# Side-chain replacements in a minibinder against LOB domain-containing protein 23

The target is LOB domain-containing protein 23 from Arabidopsis thaliana.

Target sequence: MNPKRCAACKYLRRRCPKDCVFSPYFPPNDPQKFACVHRIYGAGNVSKMLQQLPDQTRAEAVESLCFEAKCRVDDPVYGCVGIIHLLKTQIQKTQNELAKTQAEIAVAQTKLSQTHISDFM

Starting binder: MSVEEAVLKLIKKNWFMGQKKAEEAAKNGELSAEFFQREIEKAEKRLDEAVEKGDEIEIAMAARRLLRLLTVYLAYLFEESKR

A model of the two together, with the target as the first chain:
Amino acid sequence: MNPKRCAACKYLRRRCPKDCVFSPYFPPNDPQKFACVHRIYGAGNVSKMLQQLPDQTRAEAVESLCFEAKCRVDDPVYGCVGIIHLLKTQIQKTQNELAKTQAEIAVAQTKLSQTHISDFM
Amino acid sequence: MSVEEAVLKLIKKNWFMGQKKAEEAAKNGELSAEFFQREIEKAEKRLDEAVEKGDEIEIAMAARRLLRLLTVYLAYLFEESKR
Repeated sequence: MNPKRCAACKYLRRRCPKDCVFSPYFPPNDPQKFACVHRIYGAGNVSKMLQQLPDQTRAEAVESLCFEAKCRVDDPVYGCVGIIHLLKTQIQKTQNELAKTQAEIAVAQTKLSQTHISDFM
Repeated sequence: MSVEEAVLKLIKKNWFMGQKKAEEAAKNGELSAEFFQREIEKAEKRLDEAVEKGDEIEIAMAARRLLRLLTVYLAYLFEESKR
């Protein structure tokens, strides 16, 4: 077994402390994960935030902070809000197209049924 | 690049980890539009409450959950539109 520092402690140039709050979530093989979070929030702030959470919620919190941080690195003005807006706009367009297609099918089916009944009479 | 292309690139990069599962669930009929709309409303309310509190962790968690649901729902709608 190779006791390697987690990516957070490696980045901060320190030994992992006992019960390192970062170690379970920032493995040494993914240094960019921590770099983004540190750049946006700061390691001290992240440590404080995670220590206030129950252990079982920390994994989700880390993934959420990592995602938000990456969004802010990629788009410092809008971050994830820009992505939310884009997705909502695309969903509305897709819903409108689906509703239009469904209405066209219903009209066509009505015409087919009317023609079929007429042909038998 | 169009808005639609930008959104699709984000989905393809698997930023939200759910796109493939949403495509499978839509093909199998396991999820409904009503389910997604209800879950999205809950996620939006959670995000609004987190913003009102100024709770950074809860904002990040609620925003990611909302984005993940929106991504999955969009994939679901794309599968529904293929007939």

Every structure here, like every gain, loss or tie, is computed rather than measured.

## 1. V3M/A60M

Binder V3, in helix 1, grazes target L86, while A60, in helix 4, rests against target S64 and L65. The predicted interaction is essentially unaffected, and the starting design remains the parent sequence. M3 finds no lasting partner, and M60 reaches target Y41, L65 and E68. Binder I57 and L77 lose some packing, which may offset the methionine's longer reach.

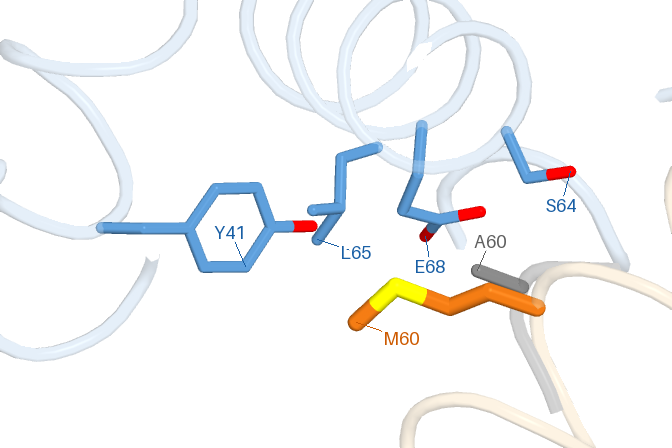
A60M, with the old side chain gray, the new one orange, and target Y41, S64, L65 and E68 blue. The close-ups each come from a single predicted structure, whose polar contacts are dashed; the text counts only contacts that most of the models share.

## 2. A60E/L74F

Both sites lie on binder helix 4, A60 against target S64 and L65, and L74 against target Q90 and I91. Predicted binding is far worse than for the parent sequence, which stays. The binder cannot be placed reliably, so its new contacts are unknown. A carboxylate near target L65 and E68 could be costly, but so could the bulk of F74.

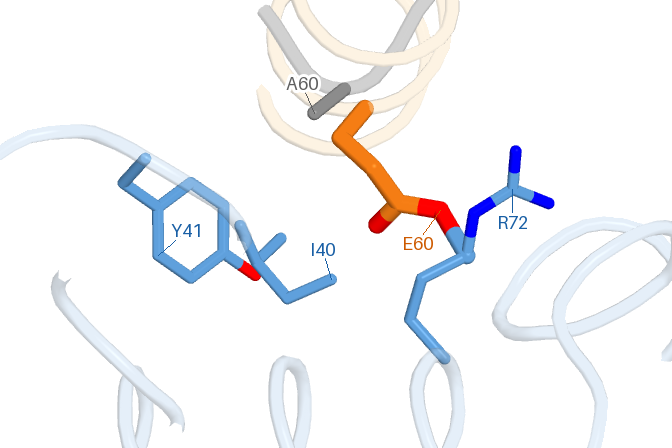
A60E, with the old binder superposed on the new pose, and target I40, Y41 and R72.

## 3. W15Y/T71A

Binder W15 sits in a loop without a consistent target partner, and T71, in helix 4, just brushes target L87. With these replacements, engagement will likely be preserved, and the parent sequence stands. Y15 and A71 remain as peripheral as their predecessors, which probably explains the tie despite some added packing elsewhere.

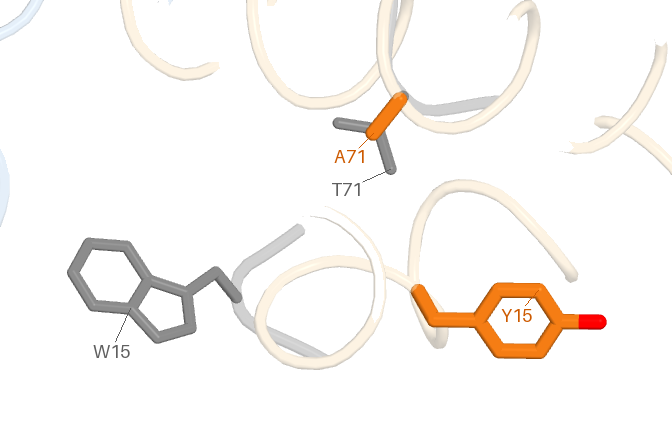
W15Y/T71A, with the old binder superposed on the new pose and no target residue near enough to draw.

## 4. E56T/L66W

In helix 4, binder E56 skims target Y41, M49 and R72, and L66 leans on target I84. The change seems to hurt predicted binding badly and is dropped. No dependable arrangement of the complex emerges. An indole may be too large beside target I84, though its effect cannot be separated from that of T56.

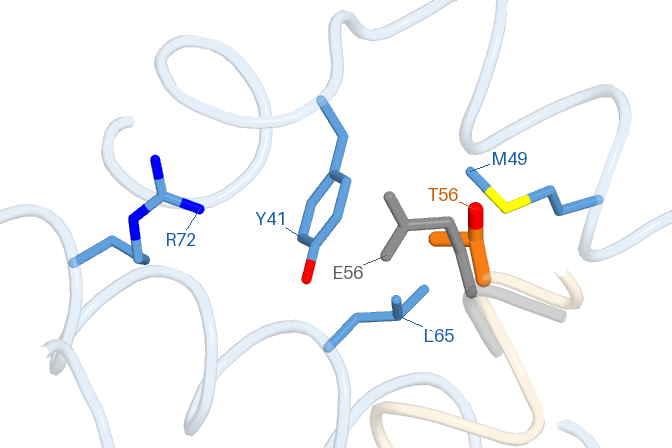
E56T with target Y41, M49, L65 and R72.

## 5. S81A

Binder S81, at the end of helix 4, makes only glancing contact with target L98. The modelled interaction is about the same, so the parent sequence is kept. A81 is equally marginal, suggesting that the hydroxyl contributes little.

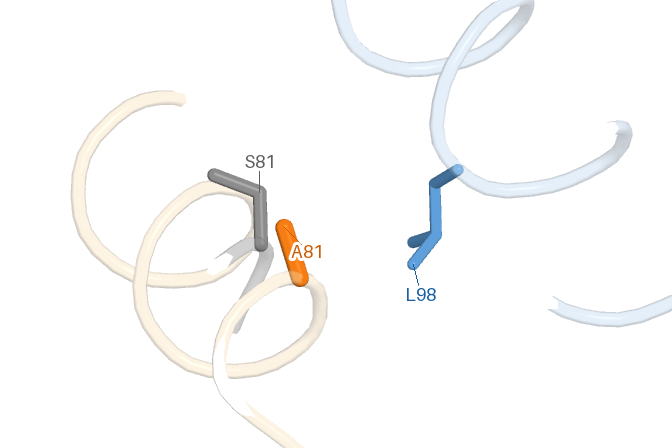
S81A with target L98.

## 6. L66V/L74E

These helix 4 leucines meet helical target residues, binder L66 touching I84 and binder L74 touching Q90 and I91. Computed binding is roughly equivalent to that of the parent sequence, which is retained. V66 still reaches target I84, and E74 keeps target I91 but gives up Q90. Glutamate's methylenes may supply enough nonpolar surface here, and new contacts elsewhere, such as binder M17 with target E60, may compensate.

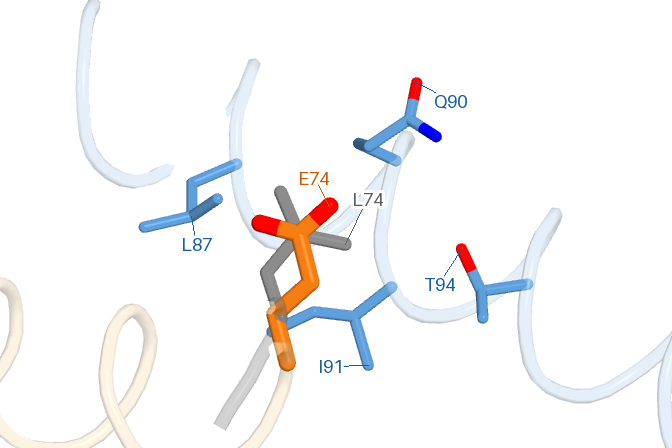
L74E with target L87, Q90, I91 and T94.

## 7. E44Q/M61Y

Binder E44, in helix 3, forms a salt bridge with target K88, while M61, in helix 4, covers target E60, A61 and S64. If the binder takes on this pair, engagement is expected to be impaired, so neither is carried forward. Q44 reduces the salt bridge to a hydrogen bond, Y61 loses target S64, and binder I57 parts from target M49 and L53. Either the missing charge or a shift imposed by the tyrosine could be responsible.

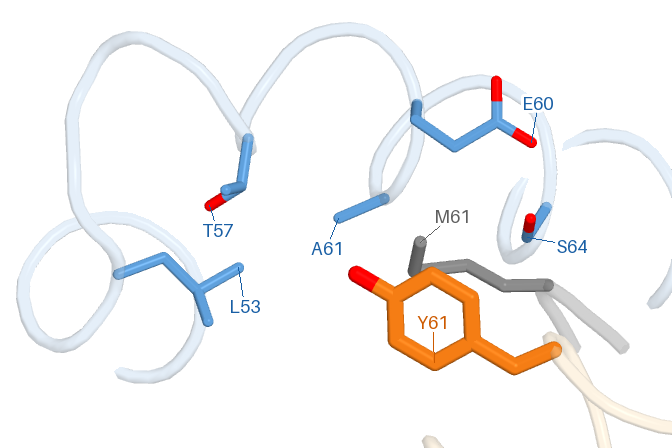
M61Y with target L53, T57, E60, A61 and S64.

## 8. I57L/L67Q

Early in helix 4, binder I57 sits against target M49, L53 and A61; further along, L67 meets target F67, I83 and I84. The change seems to help predicted binding, and this variant becomes the parent sequence. L57 adds target L65, Q67 retains only target F67, and binder E56 settles against target Y41. Leucine branches further from the backbone than isoleucine and may fit this hydrophobic patch better, but neither replacement is tested alone.

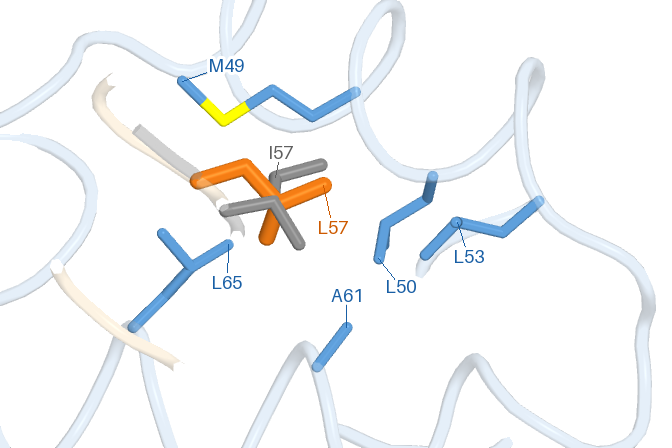
I57L with target M49, L50, L53, A61 and L65.

## 9. E56D/M61F

On helix 4, binder E56 now contacts target Y41, and M61 still spans target E60, A61 and S64. The predicted interaction hardly changes, leaving the parent sequence in place. D56 keeps target Y41, F61 loses target S64, and binder R68 gains a salt bridge to target E60. Since F61 makes the same contacts as the earlier Y61, losing target S64 is unlikely to explain variant 7 by itself.

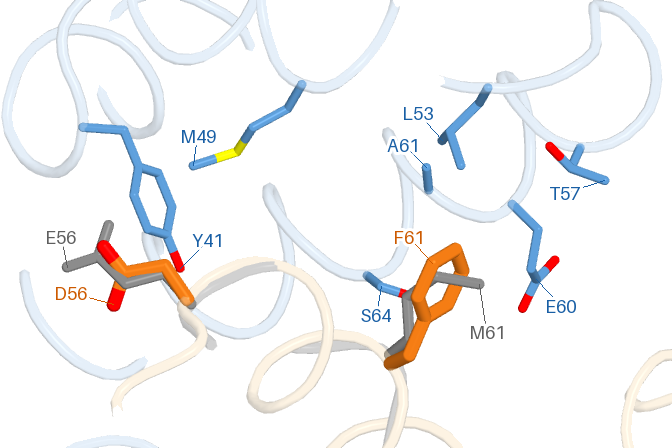
E56D/M61F with target Y41, M49, L53, T57, E60, A61 and S64.

## 10. R64V/R68F

Binder R64 lies across target E63, S64 and F67, whereas R68, a turn further along helix 4, has no persistent contact. Against the parent sequence, modelled binding is judged worse, and the pair is set aside. V64 no longer reaches target E63, F68 finds no partner, and binder E56 leaves target Y41. Shorter reach may matter, as may removing two positive charges near target E60 and E63.

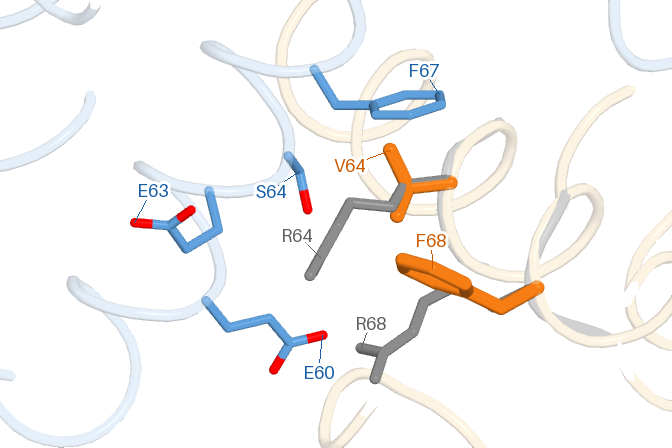
R64V/R68F with target E60, E63, S64 and F67.

## 11. R64H

Here binder R64, in mid-helix against target E63, S64 and F67, is replaced alone. Engagement is predicted to be enhanced, and H64 enters the parent sequence. Histidine keeps those partners and adds a hydrogen bond to target S64. The likely benefit is a compact ring that offers both packing surface and a well-placed polar atom.

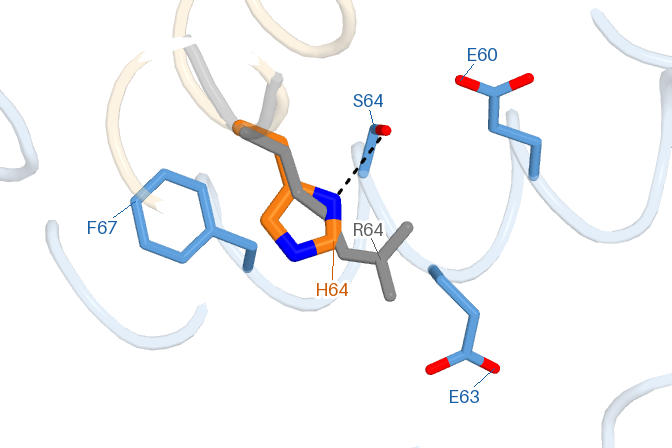
R64H with target E60, E63, S64 and F67.

## 12. L57F

In the current model, binder L57 nestles among target M49, L53 and L65. The replacement appears to hurt computed binding, so leucine stays. F57 keeps target M49 and L65 but trades L53 for Y41 and N45. Nearby, binder A60 loses target S64 and binder M61 loses target E60, suggesting that the larger ring unseats this end of helix 4.

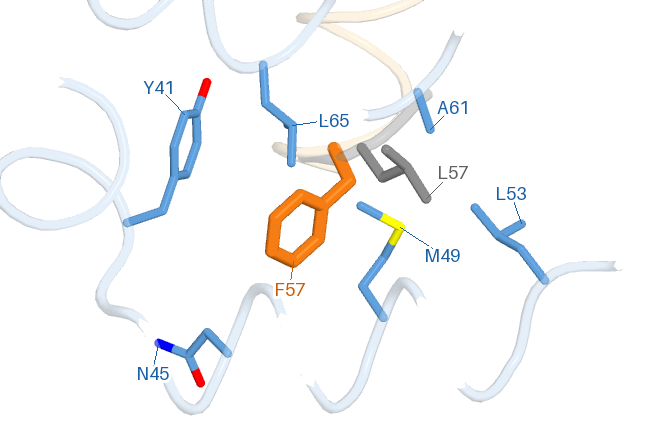
L57F with target Y41, N45, M49, L53, A61 and L65.

## 13. A63H/H64R

Binder A63, in helix 4, scarcely reaches target F67, C80 and I84. Its neighbour H64 contacts target E63 and F67 and hydrogen-bonds to target S64. The predicted interaction benefits, and this variant becomes the parent sequence. H63 fits against target E68, C80 and I84 and hydrogen-bonds to E68, while R64 keeps the packing at its site without the hydrogen bond.

With arginine restored, only A63H separates this design from variant 8, so the advance over that variant belongs to H63. It probably fills space that alanine leaves empty while giving the target carboxylate a partner.

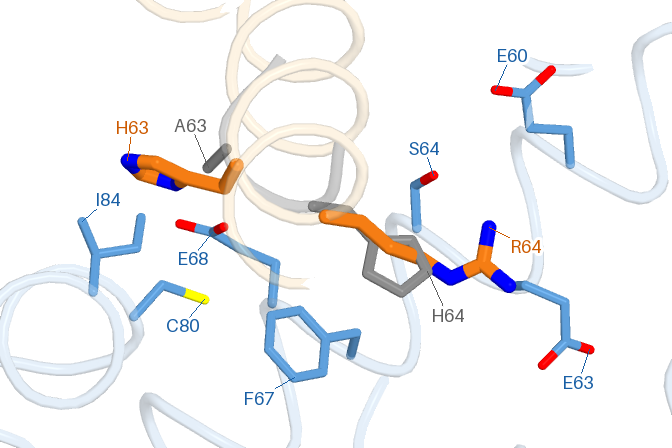
A63H/H64R with target E60, E63, S64, F67, E68, C80 and I84.

## 14. M17Y/M61L

Binder M17 touches target E60 from a loop, and M61 meets target E60, A61 and S64 from helix 4. Predicted binding comes out about level with the parent sequence, and neither replacement is kept. Y17 only grazes target E60, L61 loses target A61, and binder W15 picks up target A59. Neither methionine appears essential.

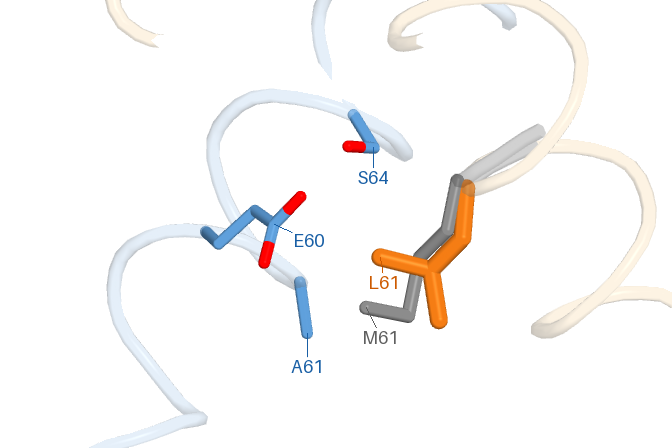
M61L with target E60, A61 and S64.

## What the predictions favor

The best design overall is variant 13, which carries I57L/A63H/L67Q and is predicted to bind far better than the start, with a confidently modelled interface.

Final binder: MSVEEAVLKLIKKNWFMGQKKAEEAAKNGELSAEFFQREIEKAEKRLDEAVEKGDELEIAMAHRRLQRLLTVYLAYLFEESKR

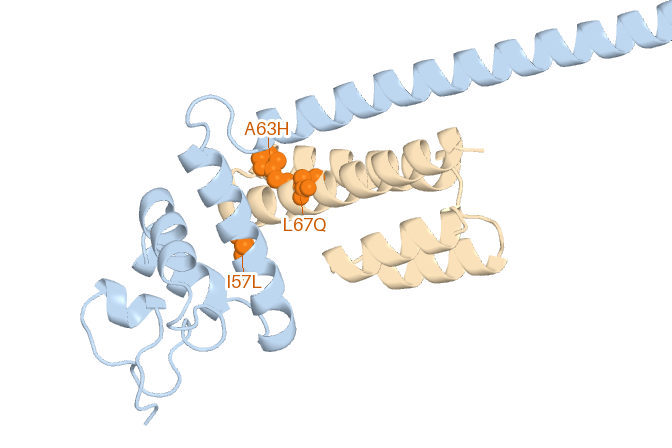
The final complex, with the target pale blue, the binder pale orange and the side chains that differ from the start as orange spheres.

The predictions favor an interface carried by binder helix 4, with nonpolar contacts toward both ends and polar side chains in the middle. At one end, they prefer leucine at binder position 57 against target M49, L53, A61 and L65. In the middle, they favor histidine at 63, bonded to target E68, and a residue at 64 that spans target E63, S64 and F67. Histidine outranks arginine at 64 when 63 is alanine; the two histidines together are untested. Glutamine suits 67, at least alongside L57.

Toward the other end, binder L66, L70, Y73, L74 and L77 cover the target surface from I84 to Q95, and binder E44 pairs with target K88. These roles rest mainly on modelled contacts, and L66V/L74E is tolerated. Binder position 61 accepts methionine, leucine or phenylalanine in the combinations tried, while the replacements at peripheral positions 15, 71 and 81 offer no evident gain.

The predictions argue against phenylalanine at binder position 57 and against the pairs E44Q/M61Y and R64V/R68F. They most strongly disfavor A60E/L74F and E56T/L66W, each of which puts an aromatic ring in place of an interface leucine, although the accompanying replacement may share or bear the blame.